# Antibody Fv variants against an iron-only hydrogenase system regulator

The starting design was an antibody Fv modelled against a bacterial iron-only hydrogenase system regulator, possibly a single domain of that protein. Its light chain sat on the target's helices, while its heavy chain covered an adjoining loop and strand. All structures were computed, and the effect of each swap was inferred from the predicted interface rather than measured.

Target sequence: MKKIVILGIHITNIVKDAVIVQDILTKFGCSIKTRLGLHDIEEDYTQTKRLILLELSGDEDEMQKLENELLKIEGLEVQKMTF

Starting design: VH: EVQLVQSGAEVKKPGASVKVSCKASGYTIADYLMHWVRQAPGQGLEWIGGIKVPSNFIKYRRKFQGRVTMTADTSTSTVYMELSSLRSEDTAVYYCTRMKWDGYYSYLFYWGQGTLVTVSS VL: DVQVTQSPSSLSASVGDRVTITCRSSQSIDDKIGLSKLSWYLHKPGKAPQLLIYGASNRASGVPDRFSGSGSGTDFTLTISSLQPEDFATYYCLQDWDYPYTFGQGTKVEIK

In silico complex, binder last:
């Protein structure tokens, strides 16, 4: 039975972290089935917060490595849901 | 200034449990991975596991699964490692260590002073 | 699990000598963006480990220029270009690409 894995990624300072996060997501693109970006348009652009939701698929070792690398980033909150 | 201050030395009998604390200051513990590493006398460094909350991330080295529990209390900025069913080979200095992020790399940079746990009959 | 093996296990050298320590992993520890997940640590009795090199080749803040690291993939080297009296210690490599994180067995450097 195929698992459904969702990663929630909360970026608290997108100016600081956006390039690194995007590079990681691009490198793991084969593991990402769906990507949804959410943000509050009323926030000050110098302190933009972002929520990214990722539906993962493919090799479980690669999905785990994606989560591992994101968890190393300062201030990045990562949550996982498995269905 | 980042500081990791660990609880004091402990002497335990085989079969007992020990809970080592690591109090962090100078940062928010939810933002970084915290790891535990030990060194038994005459042995090398050994990674035990790591934790990051509230991300609900916990990993243990397989030899410790079932005997180790790591928890964190963000209200007191303290991380704990509890090791149960102690054996004489668990005698070691236990370190908490935090990754540092420099904008591109992450690496273990900040270390607690170490906690000696002695297991003797 | 990724195994990392250091060579040599110990060595004796004089002040001023060039010292080379190698670390070999059982599989590549380069991530998908080309970063080698290897660090080098200095450890003295009674002290916490001290980071020397991260990402295979980057010196940590405050680490003297005589320490350098190189390598990628599976083969890595720590070099001390001119050994000083304070450099006697045990040196460890660490891979942090894949869990469990694994240290090499250590290289004890003794000053003659």

Residues are numbered sequentially along each chain, not by an antibody scheme. Heavy Asp31, Tyr32 and Trp101 gathered around the target loop running from Ile73 to Leu76, and CDR-H2 hydrogen-bonded to that loop and the strand after it. Heavy Leu33, heavy Ser106 and light Asp96 surrounded target Lys72. In CDR-L1, light Lys32 and Lys37 formed salt bridges with target Glu62 and Glu69, respectively. Each design below was made from and compared with the baseline, meaning the best design up to that point.

Design 1. With heavy Trp101 to Lys, the Fv was predicted to bind worse. The CDR-H3 tryptophan had rested against target Ile20, Lys72, Ile73 and Glu74. The variant could not be placed reliably, so its contacts were unknown, but a new positive charge beside target Lys72 may have been unfavorable.

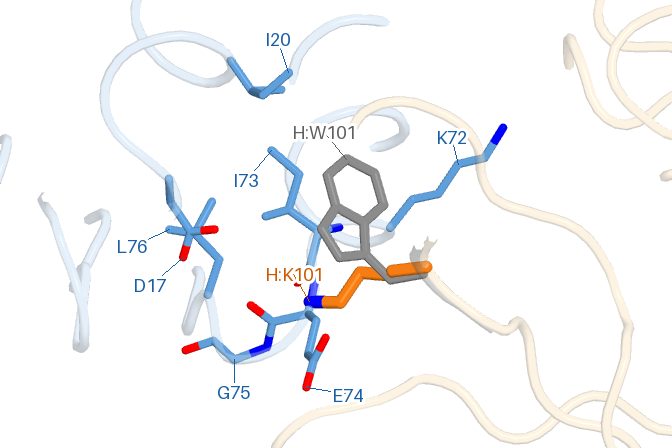
Heavy Trp101 to Lys is overlaid on the earlier pose near target Ile20, Lys72 and Glu74, with the old side chain gray, the new one orange and target residues blue. These views use one predicted model apiece and draw its polar contacts as dashes; the text follows the consensus of the predictions, so the two can differ.

Design 2. Applied together, heavy Leu33 to Arg and light Asp31 to Phe were predicted to be detrimental to binding. Heavy Leu33, in CDR-H1, had packed against target Lys72, while light Asp31, in CDR-L1, lay near the like charge of target Glu69. No dependable pose emerged. Arginine beside the target lysine could have outweighed any relief from removing the aspartate, though neither swap was tried alone.

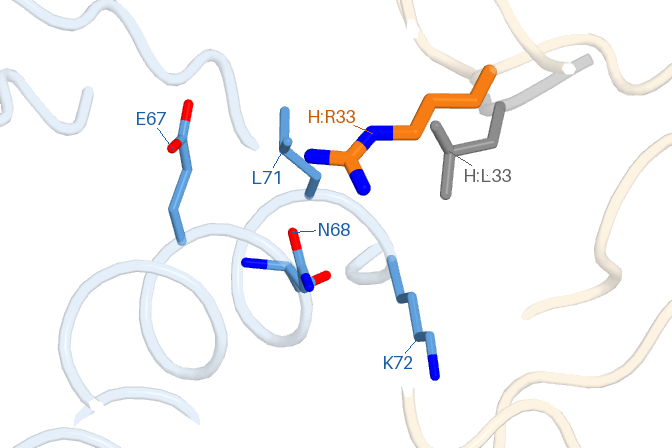
Heavy Leu33 to Arg is overlaid on the earlier pose near target Asn68, Leu71 and Lys72.

Design 3. Light Lys37 to Ser brought a decline from the baseline in predicted affinity. The lysine had paired with target Glu69 while also lying near target Lys72. The variant's placement was uncertain, but a short, neutral serine cannot make that salt bridge, which suggested that the attraction was worth more than the nearby repulsion cost.

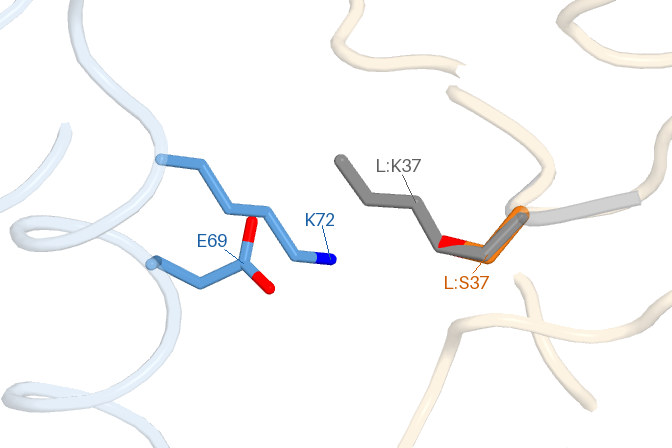
Light Lys37 to Ser is shown on the earlier pose with target Glu69 and Lys72.

Design 4. Under heavy Lys59 to Gln and heavy Ser106 to Tyr, modelled binding was impaired. Heavy Lys59, in CDR-H2, had only grazed target Gln64, whereas heavy Ser106, in CDR-H3, sat directly against target Lys72. Crowding by the much larger tyrosine was a plausible cause, but the complex was too uncertain to show it, and the swaps were not separated.

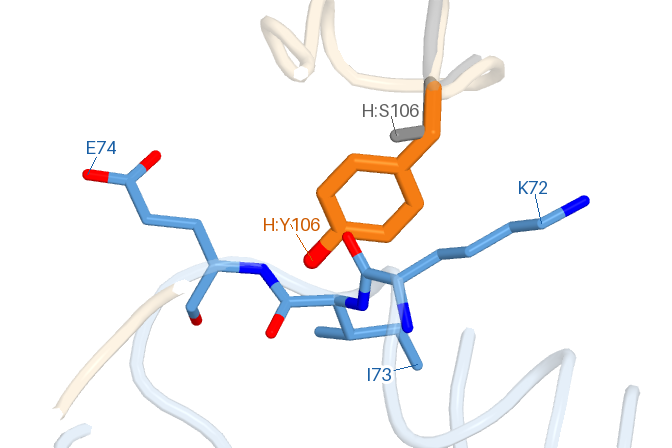
Heavy Ser106 to Tyr is shown on the earlier pose with target Lys72, Ile73 and Glu74.

Design 5. The variant carrying heavy Trp101 to Tyr and light Lys37 to Arg was predicted to bind worse. These swaps kept an aromatic ring where tryptophan had met target Ile20 and the loop, and a positive charge where lysine had met target Glu69. Even so, the Fv found no well-defined position. Preserving chemical class was apparently insufficient at one or both sites.

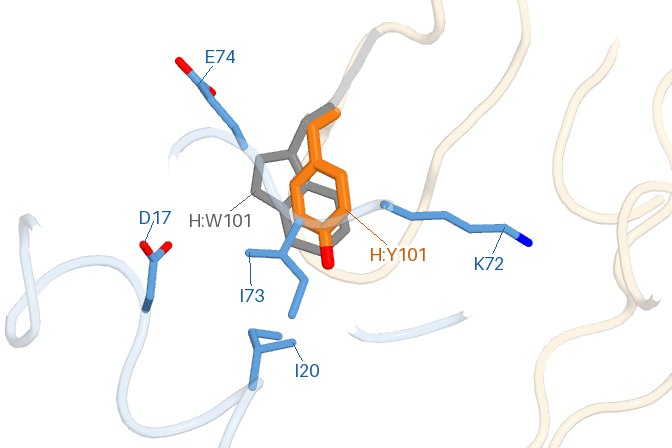
Heavy Trp101 to Tyr is overlaid on the earlier pose near target Ile20, Lys72, Ile73 and Glu74.

Design 6. Applied to this binder, light Lys32 to Tyr was predicted to be detrimental. The lysine had lain against target Lys27 and Phe28 and formed a salt bridge with target Glu62. Losing that charge pair may have mattered in this background, although there was no reliable pose to show what the tyrosine did instead. The starting design remained the baseline.

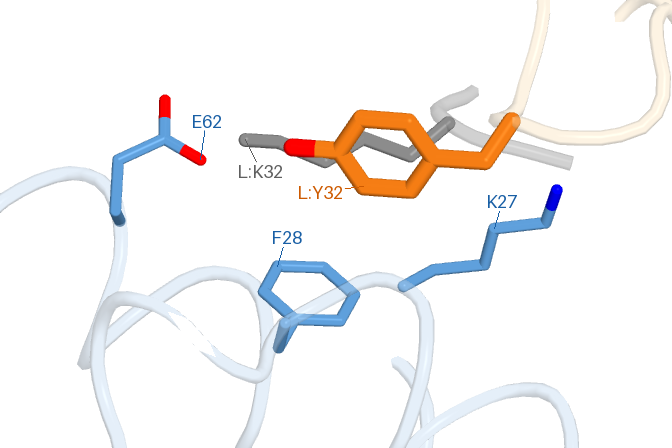
Light Lys32 to Tyr is shown on the earlier pose with target Lys27, Phe28 and Glu62.

Design 7. Heavy Pro54 to Asn gave a large improvement over the baseline in predicted affinity. This CDR-H2 position kept its backbone hydrogen bond to target Gln79, and the asparagine added packing against target Glu77 and a hydrogen bond to the backbone of target Gly75. Elsewhere, heavy Ser55 settled against target Val78 and heavy Met99 against target Lys72, while heavy Tyr104 left target Ile20. Proline restricts backbone geometry, so replacing it may have let CDR-H2 fit the target strand more closely. This design became the baseline.

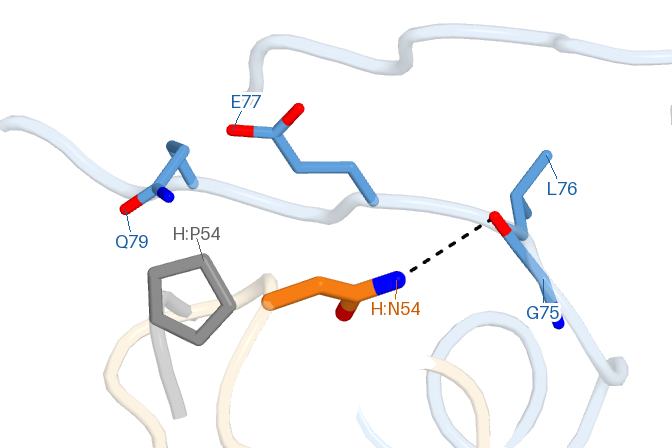
Heavy Pro54 to Asn is shown with target Gly75, Leu76, Glu77 and Gln79.

Design 8. Under heavy Ser106 to Gln, predicted binding was severely impaired. The serine had fitted against target Lys72, and with glutamine the Fv could no longer be positioned with confidence. Because this swap came alone, it was more direct evidence than design 4 that the site had little room for a longer side chain.

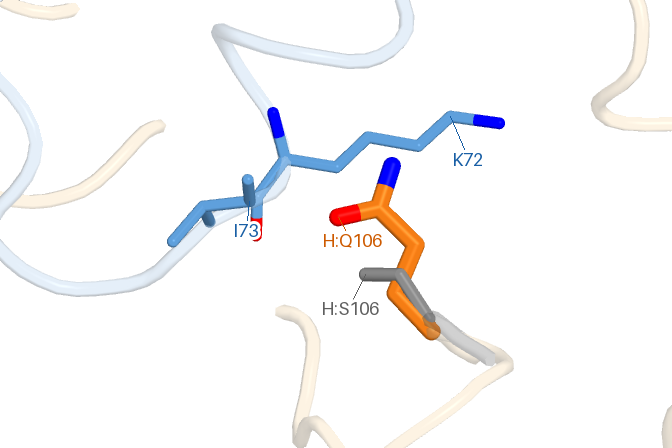
Heavy Ser106 to Gln is overlaid on the earlier pose beside target Lys72 and Ile73.

Design 9. With heavy Asn54 to Phe and heavy Gly103 to Tyr, the Fv was predicted to bind about as well as before. The phenylalanine lost the hydrogen bond to target Gly75 but kept the packing against target Glu77 and the backbone bond to target Gln79. In CDR-H3, the new tyrosine leaned on target Ile20, which glycine had scarcely reached, and heavy Tyr104 met target Asp23. Gains and losses may have cancelled, or each may have been small. Neither swap was kept.

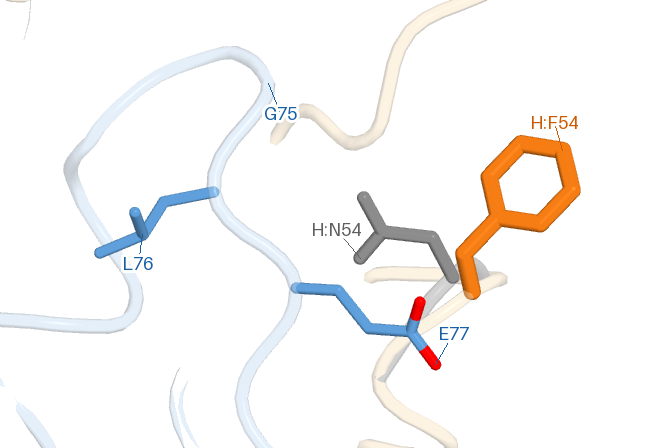
Heavy Asn54 to Phe is shown with target Gly75, Leu76 and Glu77.

Design 10. Applied together, heavy Gly103 to Ile and heavy Ser106 to Thr were predicted to be highly detrimental. The glycine had been marginally in touch with target Ile20 and the serine had packed against target Lys72, but the variant's contacts could not be established. Both new residues branch close to the backbone, which could have strained CDR-H3 or crowded the target lysine. Either might have been responsible.

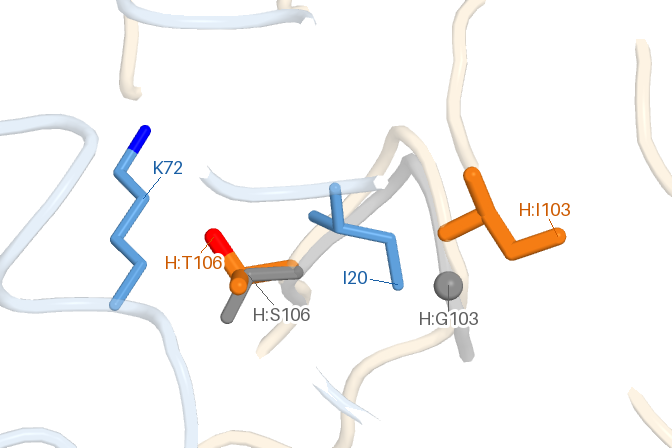
Heavy Gly103 to Ile and heavy Ser106 to Thr are overlaid on the earlier pose with target Ile20 and Lys72.

Design 11. Heavy Asn54 to Tyr produced no real departure from the baseline in predicted affinity. Like phenylalanine, tyrosine kept the contacts with target Glu77 and Gln79 and gave up the hydrogen bond to target Gly75. Heavy Asp31 also stopped packing against that glycine. The asparagine's side-chain bond therefore looked dispensable, and the gain in design 7 more likely came from removing proline or reaching target Glu77. The baseline kept asparagine.

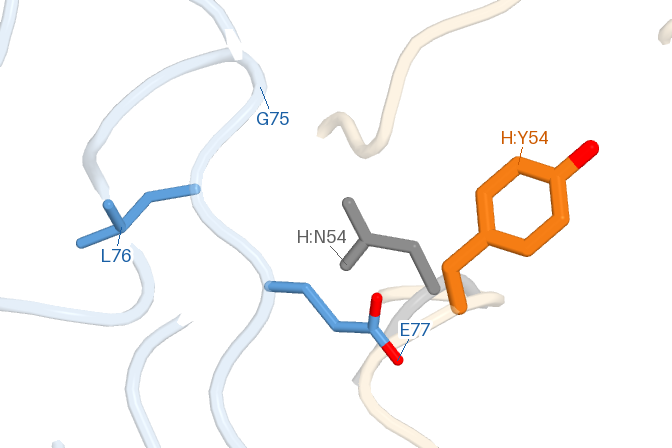
Heavy Asn54 to Tyr is shown beside target Gly75, Leu76 and Glu77.

Design 12. Under heavy Lys52 to Val and light Lys32 to Thr, computed binding was greatly impaired. Heavy Lys52, in CDR-H2, had hydrogen-bonded to the backbone of target Leu71, Ile73 and Leu76 and rested on target Leu71. Light Lys32 had paired with target Glu62. No trustworthy pose was obtained, but a valine side chain cannot donate hydrogen bonds and threonine cannot form a salt bridge, so both losses may have contributed.

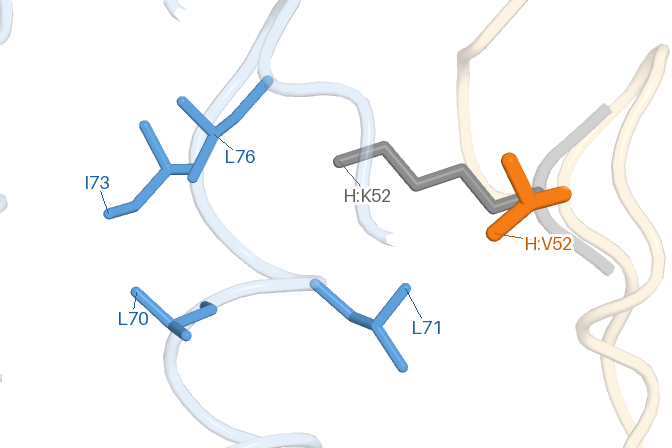
Heavy Lys52 to Val is shown on the earlier pose with target Leu71, Ile73 and Leu76.

Design 13. The variant carrying light Lys32 to Tyr and light Ile33 to Phe was predicted to bind better. The tyrosine replaced the salt bridge to target Glu62 with a hydrogen bond and packed against target Lys27, Phe28 and Glu62. Where isoleucine had met only target Lys27, phenylalanine also covered target Asp23 and Ile24, and heavy Tyr104 gained contact with target Ile20 and Asp23. The rings seemed to suit this helical surface by covering it more broadly. The same tyrosine swap had fared worse alone in design 6, but that background also lacked heavy Asn54, so the phenylalanine could not be given sole credit. Both swaps entered the baseline.

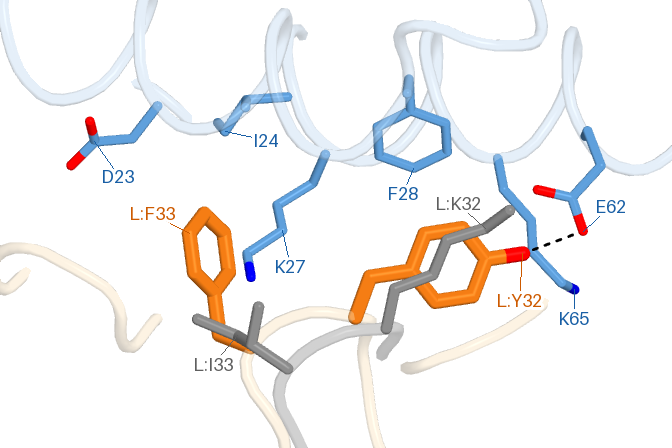
Light Lys32 to Tyr and light Ile33 to Phe are shown with target Asp23, Ile24, Lys27, Phe28 and Glu62.

Design 14. Applied to the new baseline, heavy Ser55 to Val was predicted to be strongly detrimental. The CDR-H2 serine had both touched target Val78 and hydrogen-bonded to its backbone. Valine packed against target Glu77 and Val78 without that bond. Its neighbors suffered too: heavy Asn54 lost target Gly75 and Glu77, and heavy Asn56 lost its hydrogen bond to target Gln79. The small hydroxyl side chain probably helped align CDR-H2 with the strand.

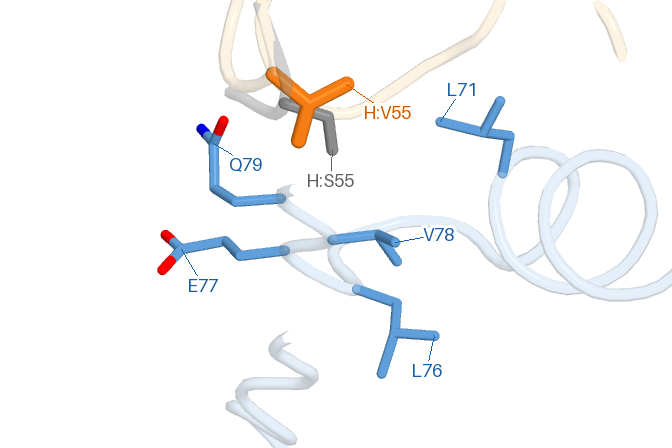
Heavy Ser55 to Val is shown with target Glu77, Val78 and Gln79.

Design 15. Heavy Trp101 to Gln gave an improvement over the baseline in predicted affinity. Glutamine gave up the ring's contacts with target Ile20 and Lys72 but stayed against target Ile73 and Glu74. Its backbone hydrogen-bonded to target Glu74, and its side chain bonded to that residue's backbone. Heavy Arg98 gained a salt bridge to the same glutamate, while heavy Tyr32 lost its hydrogen bond there and heavy Met99 left target Lys72. A neutral amide may have satisfied the loop's polar groups without the charge that lysine brought in design 1, although the backgrounds differed. The swap was carried forward.

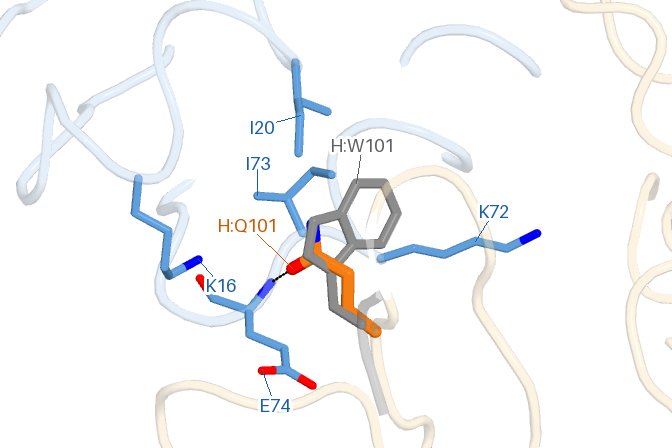
Heavy Trp101 to Gln is shown with target Ile20, Lys72, Ile73 and Glu74.

Design 16. Under heavy Ser55 to Ile, predicted binding was sharply impaired. Isoleucine packed against target Leu71, Glu77 and Val78, but the bond to the backbone of target Val78 disappeared, and heavy Asn54 lost target Gly75, Glu77 and Gln79. Heavy Met99 regained target Lys72, and hydrogen bonds formed from heavy Gln101 to target Lys16 and from the light Trp97 backbone to target Asn68. As with valine, added contact apparently could not make up for disrupted bonding along the strand.

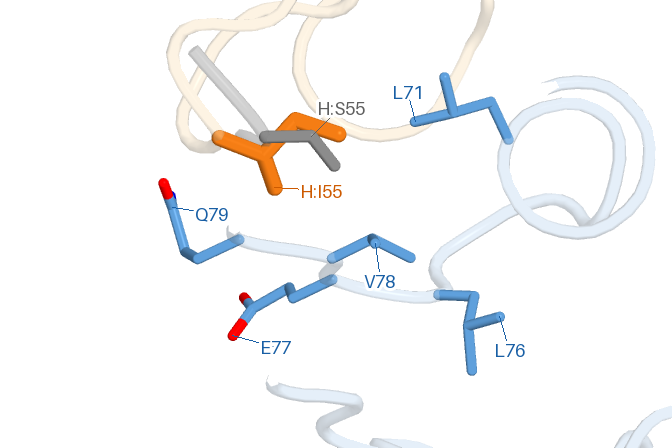
Heavy Ser55 to Ile is shown with target Leu71, Glu77, Val78 and Gln79.

Design 17. With light Lys37 to Trp, the Fv was predicted to bind far worse. The swap removed the charge that had paired with target Glu69 and left the binding geometry unresolved. Since both small serine and bulky tryptophan fared worse here, the missing salt bridge was a likelier common cause than size.

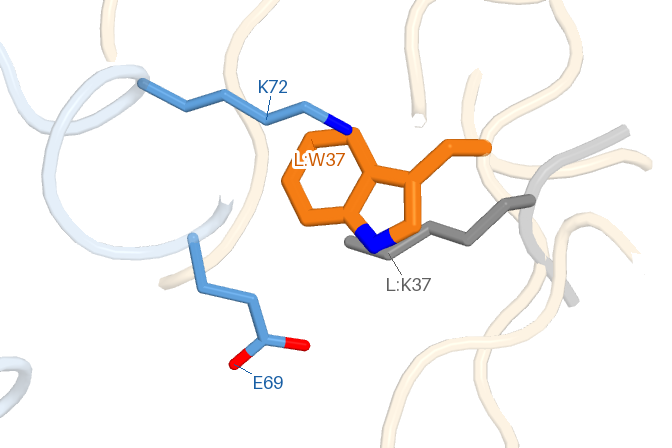
Light Lys37 to Trp is overlaid on the earlier pose near target Glu69 and Lys72.

Design 18. Applied to this binder, heavy Lys100 to Glu was predicted to be very detrimental to binding. The CDR-H3 lysine had only brushed target Glu74. The glutamate made no consistent target contact, and the Fv adopted a different pose. Direct contacts did not explain so large a drop, though reversing a charge near target Glu74 might have caused repulsion or reshaped CDR-H3.

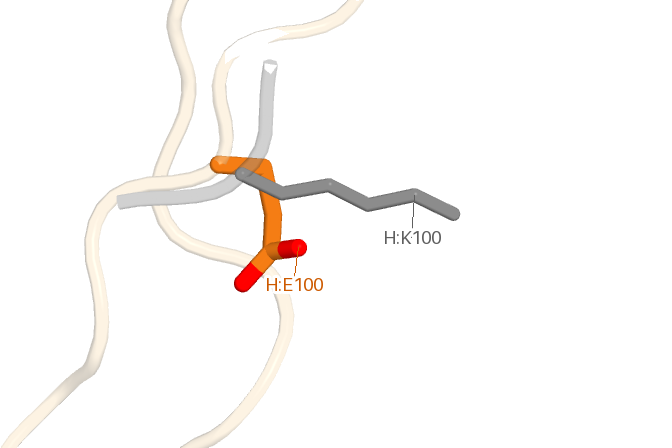
Heavy Lys100 to Glu is shown with the earlier binder laid onto the variant's pose, with no target residue near enough to draw.

Design 15 was the best overall. It carried heavy Pro54 to Asn, heavy Trp101 to Gln, light Lys32 to Tyr and light Ile33 to Phe. Its interface was modelled with confidence, and it was predicted to bind far better than the starting design.

Final design: VH: EVQLVQSGAEVKKPGASVKVSCKASGYTIADYLMHWVRQAPGQGLEWIGGIKVNSNFIKYRRKFQGRVTMTADTSTSTVYMELSSLRSEDTAVYYCTRMKQDGYYSYLFYWGQGTLVTVSS VL: DVQVTQSPSSLSASVGDRVTITCRSSQSIDDYFGLSKLSWYLHKPGKAPQLLIYGASNRASGVPDRFSGSGSGTDFTLTISSLQPEDFATYYCLQDWDYPYTFGQGTKVEIK

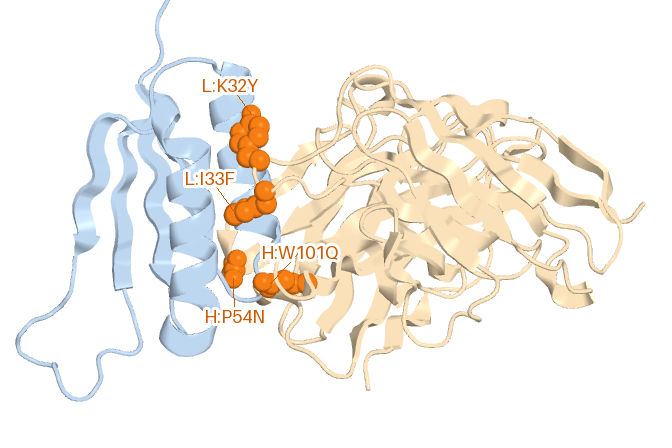
The whole final complex is shown with the target pale blue, the binder pale orange and the side chains that differ from the start as orange spheres.

Along the target's loop and strand, the predictions favored side chains that hydrogen-bond to exposed backbone. Heavy Ser55 was the clearest case, and neutral glutamine was preferred at heavy 101, beside target Glu74. Heavy Lys52 played a similar role, though it was only changed alongside another residue. Heavy 54 was more permissive, with asparagine and aromatic residues serving about equally once proline was gone.

On the target's helices, the predictions favored a small serine at heavy 106 against target Lys72, a lysine at light 37 opposite target Glu69, and aromatic residues together at light 32 and 33 around target Lys27. They argued against branched hydrophobic residues at heavy 55, added bulk at heavy 106, loss of the charge at light 37, lysine at heavy 101 and glutamate at heavy 100.